Antibody Fv variants against a Selenomonas DUF1659 protein

The target was a DUF1659 domain-containing protein from Selenomonas, possibly a single domain of it: MPTIRSKQTTTLKITRVKGTSSTGKDTHDYVNLSVNPELEDGDVLSIGTKLSNLQQYPVDGISRIDASSLAEEH

The starting Fv, numbered sequentially along each chain: VH: QVQLVQSGAEVKKPGASVKVSCKASGYTFTKYAMEWVRQAPRQGLEWMGEIMLIIDFIRLNQKFKDRVTMTRDTSTSTVYMELSSLRSEDTAVYYCARKGIFGPDEYWGQGTLVTVSS VL: DIVMTQTPLSLSVTPGQPASISCRSSQSLVGFFGNSLLYWYLHKPGQPPQLLIYEGSNRYSGVPDRFSGSGSGTDFTLKISRVEAEDVGVYYCMQDLLSSATFGGGTKVEIK

Computed backbone of the complex, before any changes:
């Protein structure tokens, strides 16, 4: 039975530094944006870089998260 | 080749709205951003906002936030800027520009004169 | 909003002589990767604006090498090493950081 992948989604995730905890460790939040799964990683990074420059918090990273459903084909 | 063609000149009364179109050709429409810049007579350039088509993200100059709407029609490769509650100081040439999210690729439309007079 | 202040307001230049235009921002224009999000435009009568310099010092494609940008943080300079007749127009700096982009007030360059 062949395995099929469906319902591809892609999330651009920007990790922001929001402050410092009482133990001196950085605290974070995330800006998540659904994007076209067919985008190349370079395109995703360029979009994330642009968005990072449009806000005031330091940015720790720009990530791509891909998700899909898996099933067996009958 | 990249081309941005804007709609023709408009004459409006105060309080009306205007919708300026910018039709793009010669590139993958959804891969870029479109921004709007205006210039009133004897004034400098003024940034109005941008739409990043690839993610449908809109950023507006706070001066116009309540009066400006930016939309797109992907089937015709056209971006629209609508300015409502027009005032005489909105008389200006309005430009669209394709701005590269992925680099400094920049192309401009020919401009659209909007005249607001009683 | 970030305020952009240009000087001078106008400049009358003998052909072949240098010109220098200053742009100051009310706050730092350094972006996420350390680049200054500062742009220089030329607006000639009857034409749309043209990008000359992006990110403080990078010359846009097709722009002659007599144009150069320098500076960082809040102080930026556009230089034209030898002004030509085709360089006549109004020059604008623009910042593209945070929520809104803003243009400077412009510097008119004329040939005397």
């Amino acid at each position: 039975m062949p395995t099929i992948r469906s319902k591809q989604t892609t999330t651009l995730k920007i990790t922001r530094v929001k402050g410092t905890s009482s133990t001196g460790k950085d605290t974070h939040d995330y800006v998540n944006l659904s994007v076209n799964p067919e985008l190349e990683d370079g395109d995703v990074l360029s979009i994330g870089t642009k968005l990072s420059n449009l806000q005031q918090y330091p940015v720790d990273g720009i990530s791509r998260i891909d998700a899909s459903s898996l099933a067996e084909e009958h | 080749q990249v081309q941005l063609v804007q709609s023709g000149a408009e004459v409006k009364k105060p309080g009306a709205s205007v919708k300026v179109s910018c039709k793009a050709s010669g590139y993958t429409f959804t891969k870029y951003a479109m921004e709007w810049v205006r210039q009133a007579p004897r004034q400098g350039l003024e940034w109005m906002g941008e739409i990043m088509l690839i993610i449908d993200f809109i950023r507006l100059n706070q001066k116009f936030k309540d009066r400006v709407t930016m939309t797109r029609d992907t089937s015709t490769s056209t971006v629209y800027m609508e300015l409502s509650s027009l005032r005489s100081e909105d008389t200006a040439v309005y430009y669209c520009a394709r701005k590269g999210i992925f680099g400094p690729d920049e192309y401009w439309g020919q401009g659209t004169l909007v005249t607001v007079s009683s | 909003d970030i305020v952009m202040t240009q000087t001078p307001l106008s400049l009358s230049v003998t052909p072949g002589q240098p010109a220098s235009i200053s742009c100051r921002s009310s706050q730092s224009l350094v972006g996420f990767f350390g680049n200054s999000l500062l742009y220089w435009y030329l607006h000639k009568p009857g034409q749309p604006p043209q990008l000359l310099i992006y990110e403080g010092s990078n010359r846009y494609s097709g722009v002659p090498d007599r144009f150069s940008g320098s500076g960082s943080g809040t102080d930026f300079t556009l230089k034209i090493s030898r002004v030509e007749a085709e360089d006549v127009g109004v020059y604008y700096c623009m910042q593209d950081l945070l929520s809104s982009a803003t243009f400077g007030g412009g510097t008119k360059v004329e040939i005397k």

All effects on binding described here, like the structures behind them, were computed by a prediction model, not measured at the bench.

With phenylalanine in place of VL Leu98, predicted binding was unchanged, and the starting design remained the reference. Either residue at this CDR-L3 position lay against target Gln55 and Gln56 and formed a backbone-to-backbone hydrogen bond with target Asn53. Contacts shifted in CDR-L1, where VL Phe32 traded target Val59 for Pro58 and VL Phe33 picked up target Ser52 and Val59.

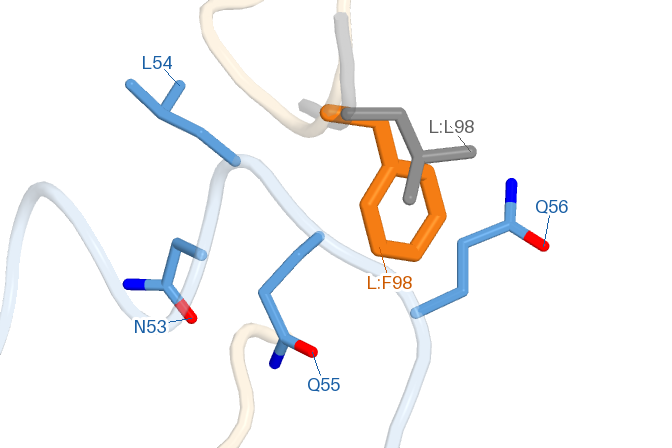
Phenylalanine in place of VL Leu98 beside target Asn53 to Gln56, with the old side chain gray, the new one orange and target residues blue. The close-ups each come from a single predicted structure, whose polar contacts are dashed; some don't hold up in repeat predictions, and the text doesn't count them.

Serine in place of VH Phe57 reduced predicted binding and was not kept. The CDR-H2 ring had rested on target Leu54, a nonpolar contact that a small polar side chain would probably replace poorly. The variant could not be positioned reliably, so its own contacts were unknown.

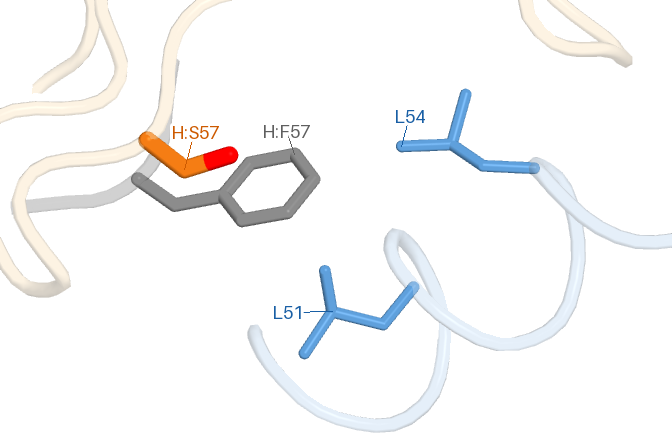
Serine in place of VH Phe57, with target Leu51 and Leu54.

Tyrosine in place of VL Phe32, together with leucine in place of VL Phe33, gave higher predicted affinity and became the reference. In CDR-L1, the tyrosine retained the contacts with target Ser52, Val59 and Ile62 and the backbone hydrogen bond to Asn53, and also reached Thr49. The leucine met target Thr49 as its predecessor had. This variant alone could not show which mutation mattered.

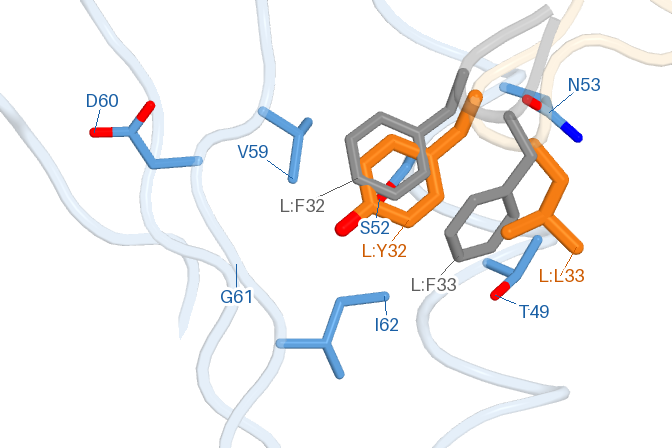
Tyrosine in place of VL Phe32 and leucine in place of VL Phe33, with target Thr49, Ser52, Asn53 and Val59 to Ile62.

Histidine in place of VL Leu97 left predicted binding unchanged and was not adopted. The CDR-L3 leucine had leaned on target Asn53, whereas histidine hydrogen-bonded to that residue's backbone. The polar interaction seemed to be worth about as much as the packing it replaced.

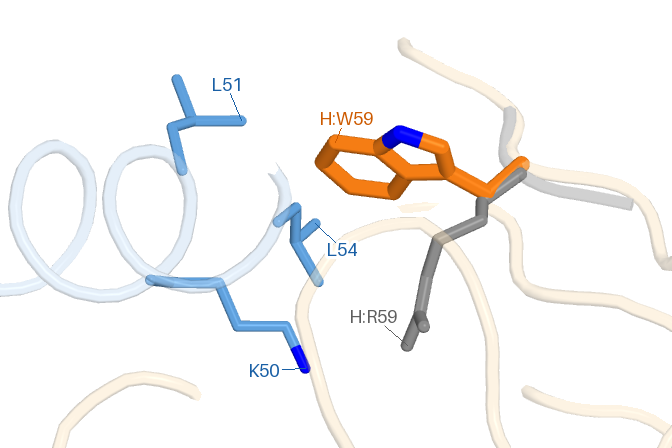
Histidine in place of VL Leu97, with target Asn53.

Predicted affinity was much lower with tryptophan in place of VH Arg59, and the reference stood. This CDR-H2 arginine had packed against target Leu54 while holding its positive charge near target Lys50. Removing that apparent repulsion might have been expected to help, but the variant yielded no dependable binding geometry. The rigid indole may have been unable to fill the role of the long, flexible arginine.

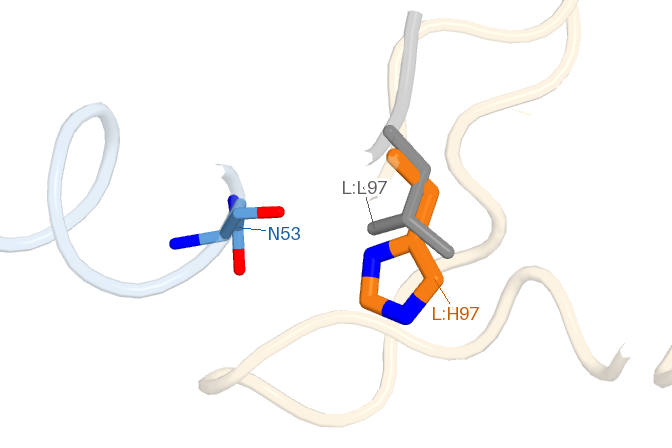
Tryptophan in place of VH Arg59, overlaid on the reference pose, with target Lys50, Leu51 and Leu54.

Glycine in place of VL Leu98 lowered predicted affinity and was dropped. The packing on target Gln55 and Gln56 disappeared along with the backbone hydrogen bond to Asn53, leaving only a glancing contact with Leu54. Since phenylalanine had preserved that bond, a sizeable side chain probably helped hold the loop in position, while glycine allowed it too much freedom.

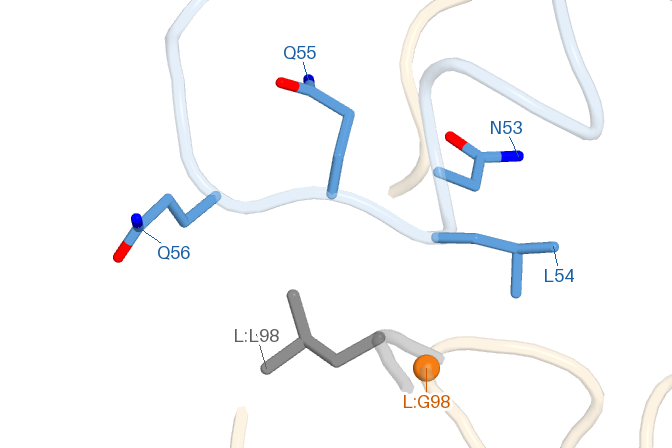
Glycine in place of VL Leu98, with target Asn53 to Gln56.

Aspartate in place of VH Arg59 greatly reduced predicted binding and was also discarded. A negative charge near target Lys50 looked complementary, yet no reliable pose emerged. With both an acid and an aromatic faring badly, the arginine's particular fit against target Leu54, or a role in supporting the binder's loops, may have outweighed its charge. The contacts did not settle this.

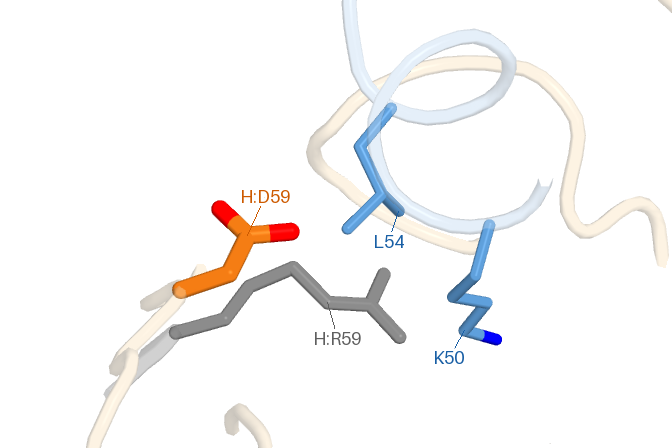
Aspartate in place of VH Arg59, with target Lys50 and Leu54.

Isoleucine in place of VH Ala33 improved predicted binding and was carried into the reference. The CDR-H1 alanine had made no consistent target contact. Isoleucine just grazed target Lys50, and VH Met52 gained a contact with target Ile47. With so little direct contact, the benefit may have come partly from filling space and bracing the neighboring CDR-H2.

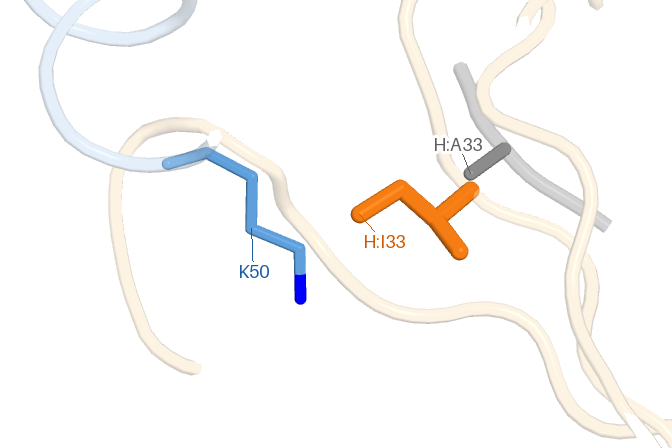
Isoleucine in place of VH Ala33, with target Lys50.

With leucine in place of VH Ile101, predicted affinity was about the same, so isoleucine stayed. Both isomers covered target Ser46 and Ile47 from CDR-H3, and leucine extended to Lys50 as well. The position appeared to accept either branching pattern.

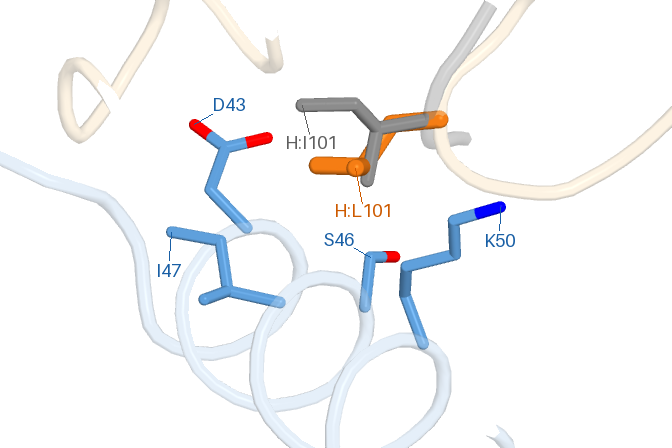
Leucine in place of VH Ile101, with target Asp43, Ser46, Ile47 and Lys50.

A variant with tryptophan in place of VL Asp96 and tyrosine in place of VL Leu98 had much lower predicted affinity and was rejected. The aspartate's salt bridge to target Lys50 gave way to packing by the indole, and VH Lys99 no longer lay near that lysine. The tyrosine kept the backbone bond to target Asn53 but lost Gln55 and Gln56. Losing the charge pair was a plausible cause, although the two CDR-L3 mutations were not separated here.

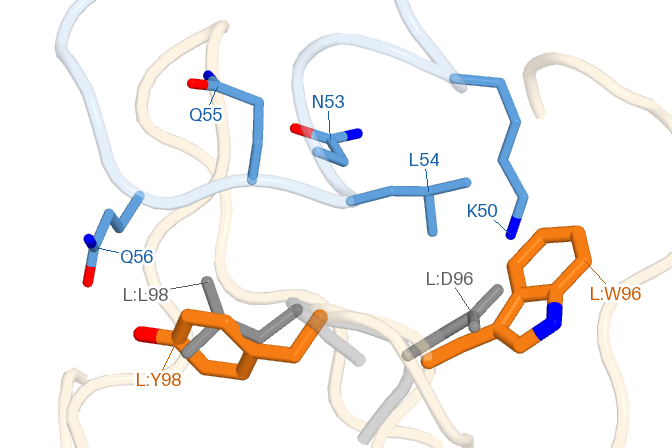
Tryptophan in place of VL Asp96 and tyrosine in place of VL Leu98, with target Lys50 and Asn53 to Gln56.

Leucine in place of VH Ile55, combined with asparagine in place of VL Leu97, reduced predicted binding, and neither was kept. The CDR-H2 isoleucine had spanned target Leu33, Ile47 and Leu51, whereas leucine reached only Ile47. The asparagine merely brushed target Asn53, where leucine had packed, and VH Phe57 lost its contact with target Leu54. Thinner packing probably explained the decline, but neither mutation could be singled out.

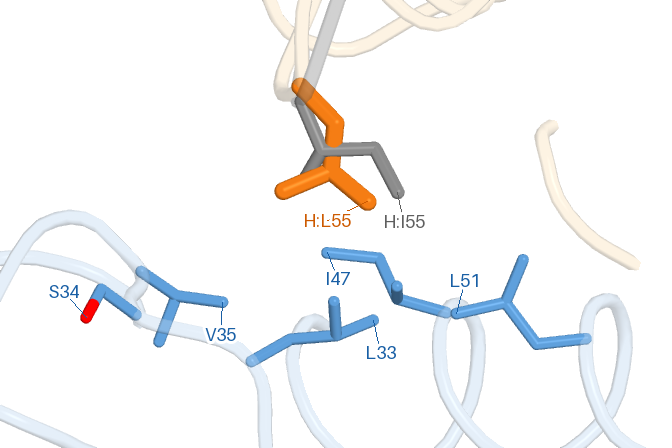
Leucine in place of VH Ile55, with target Leu33, Ser34, Val35, Ile47 and Leu51.

Tryptophan in place of both VL Asp96 and VL Leu98 sharply reduced predicted binding, leaving the reference as it was. The modelled complex was too uncertain for new contacts to be read. As in the earlier variant with VL Trp96, the carboxylate that had paired with target Lys50 was missing.

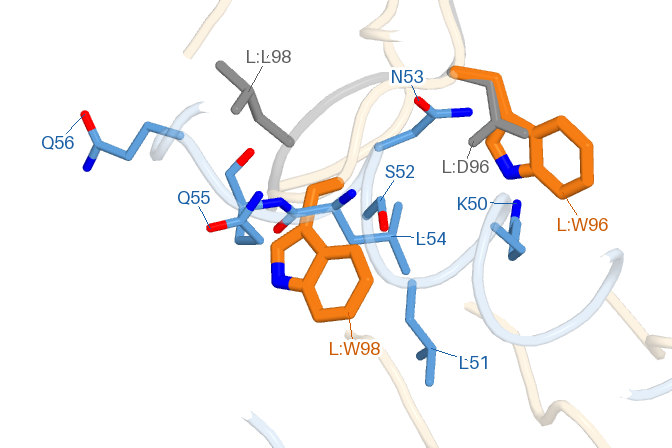
Tryptophan in place of VL Asp96 and VL Leu98, overlaid on the reference pose, with target Lys50 to Gln56.

On its own, tyrosine in place of VL Leu98 left predicted binding unchanged and was not taken forward. It preserved the backbone bond to target Asn53 and the packing on Gln55 and Gln56. The large loss when it was paired with VL Trp96 therefore pointed to the replacement of VL Asp96, whether through the missing salt bridge or the added bulk.

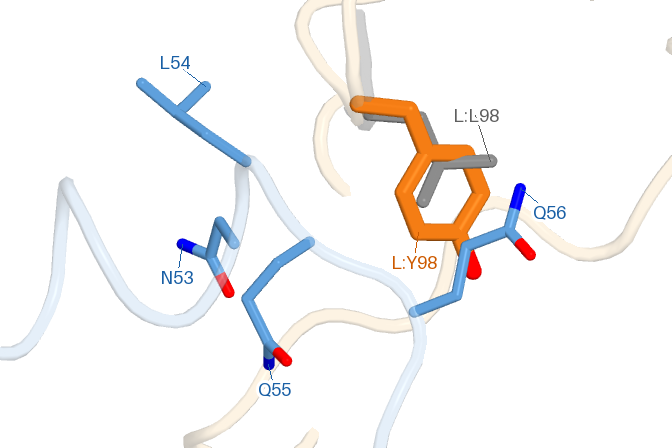
Tyrosine in place of VL Leu98, with target Asn53 to Gln56.

Predicted affinity was higher with leucine in place of VH Phe102, and this variant became the reference. The CDR-H3 phenylalanine had contacted only target Ser46, while leucine lay against Ser46, Thr49 and Lys50. The smaller, branched side chain seemed to fit between these turns of the target helix better than a flat ring.

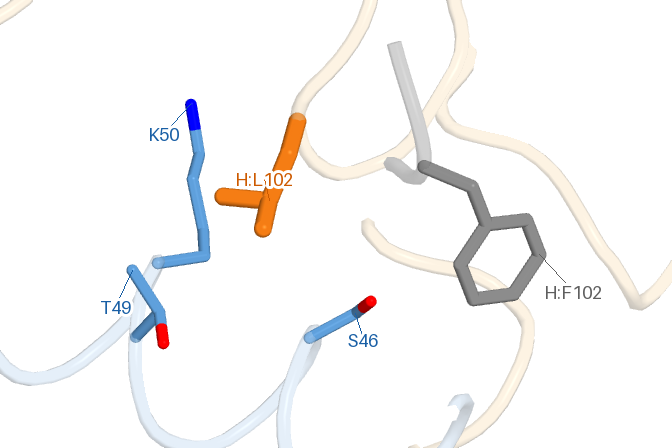
Leucine in place of VH Phe102, with the earlier binder overlaid on the new pose beside target Ser46, Thr49 and Lys50.

Isoleucine in place of VH Phe57 made no appreciable difference to predicted binding, and the reference held. Phenylalanine had by now been touching target Leu51 and Leu54. Isoleucine met target Leu33 instead, and VH Met52 lost target Ile47. Set beside the serine result, this suggested that hydrophobic bulk mattered more than which target leucine it covered.

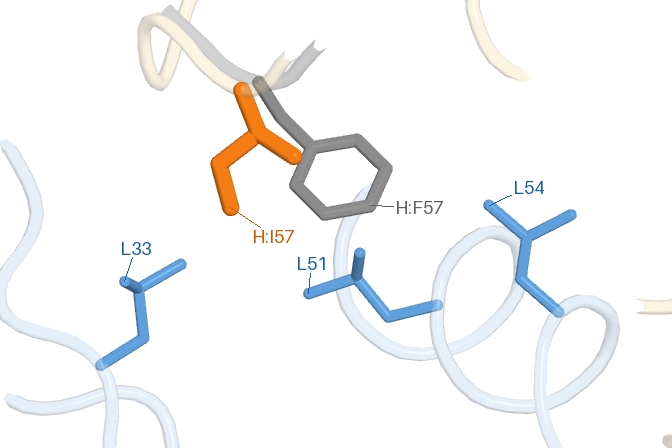
Isoleucine in place of VH Phe57, with target Leu33, Leu51 and Leu54.

With aspartate in place of VL Ser99, predicted binding was unchanged, and serine was retained. Both residues only skimmed target Leu54 from CDR-L3, and the added charge found no partner on the target.

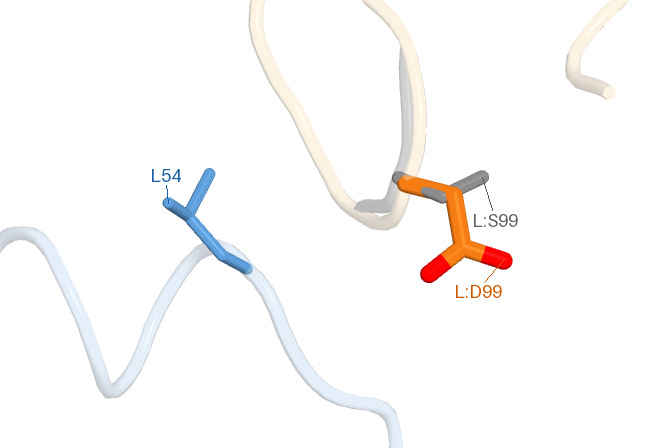
Aspartate in place of VL Ser99, with target Leu54.

Tyrosine in place of VH Phe57 gave similar predicted affinity and did not displace the reference. Its ring stayed on target Leu51 but no longer contacted Leu54, again consistent with a site that accepted varied side chains with enough nonpolar surface.

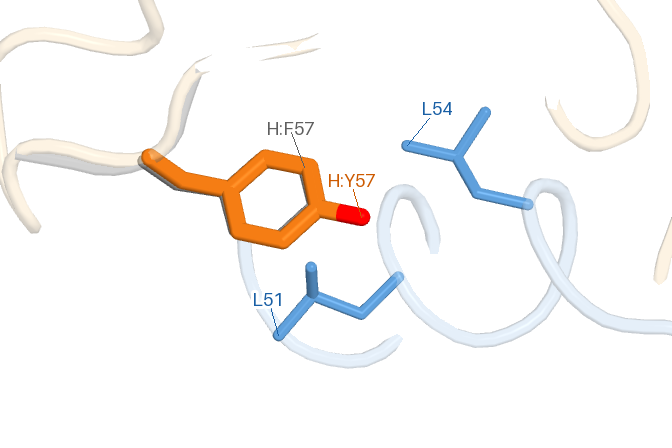
Tyrosine in place of VH Phe57, with target Leu51 and Leu54.

Phenylalanine in place of VL Tyr32, a return to the starting residue, left predicted binding unchanged, so tyrosine stayed. Both rings contacted target Thr49, Ser52, Val59 and Ile62, with the same backbone hydrogen bond to Asn53. The hydroxyl appeared dispensable, which made VL Leu33 the likelier source of the earlier CDR-L1 gain, although the reference had changed in between.

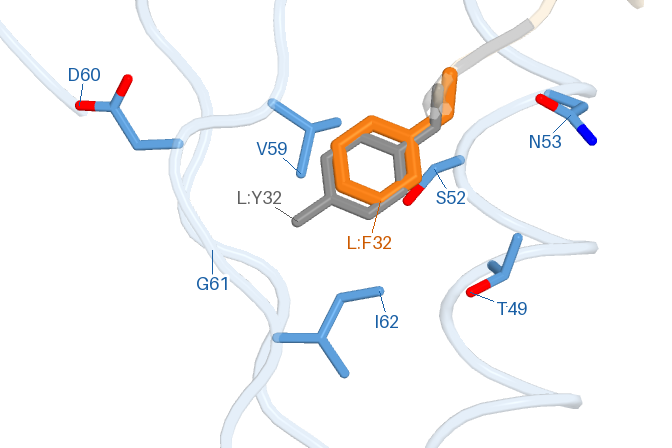
Phenylalanine in place of VL Tyr32, with target Thr49, Ser52, Asn53 and Val59 to Ile62.

The best design overall carried VH Ile33, VH Leu102, VL Tyr32 and VL Leu33. Its predicted affinity was much higher than that of the start, and its interface was modelled with moderate confidence.

Its sequence: VH: QVQLVQSGAEVKKPGASVKVSCKASGYTFTKYIMEWVRQAPRQGLEWMGEIMLIIDFIRLNQKFKDRVTMTRDTSTSTVYMELSSLRSEDTAVYYCARKGILGPDEYWGQGTLVTVSS VL: DIVMTQTPLSLSVTPGQPASISCRSSQSLVGYLGNSLLYWYLHKPGQPPQLLIYEGSNRYSGVPDRFSGSGSGTDFTLKISRVEAEDVGVYYCMQDLLSSATFGGGTKVEIK

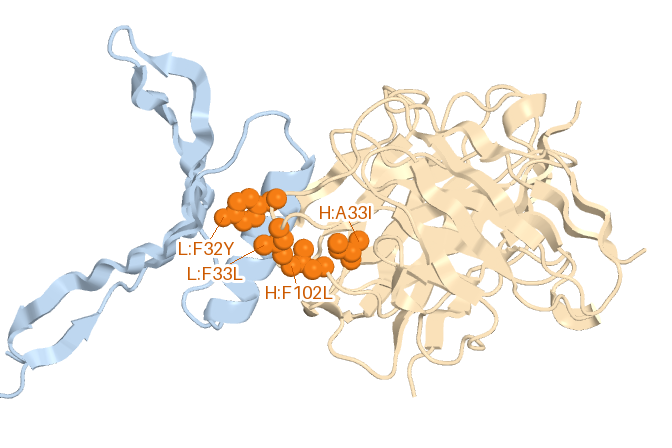
The whole final complex, with the target pale blue, the binder pale orange and the side chains that differ from the start as orange spheres.

The predictions favored a binder that covered the target helix from Ser46 to Leu54 with mostly nonpolar side chains while offering acids to target Lys50. VH Glu50 and VL Asp96 formed salt bridges with that lysine, and VH Ile33, Met52, Ile101 and Leu102 packed around it. Branched aliphatic residues were preferred over alanine at VH 33 and over phenylalanine at VH 102, and probably at VL 33. VH Ile54, Ile55 and Phe57 covered the hydrophobic patch of target Leu33, Leu39, Ile47, Leu51 and Leu54, with isoleucine or tyrosine also acceptable at VH 57. Phenylalanine or tyrosine suited VL 32, and leucine, phenylalanine or tyrosine at VL 98 sustained the backbone bond to target Asn53.

The predictions disfavored serine at VH 57, glycine at VL 98, tryptophan in place of VL Asp96, and the pairing of VH Leu55 with VL Asn97. They also strongly favored keeping VH Arg59 over tryptophan or aspartate, despite its like charge beside target Lys50.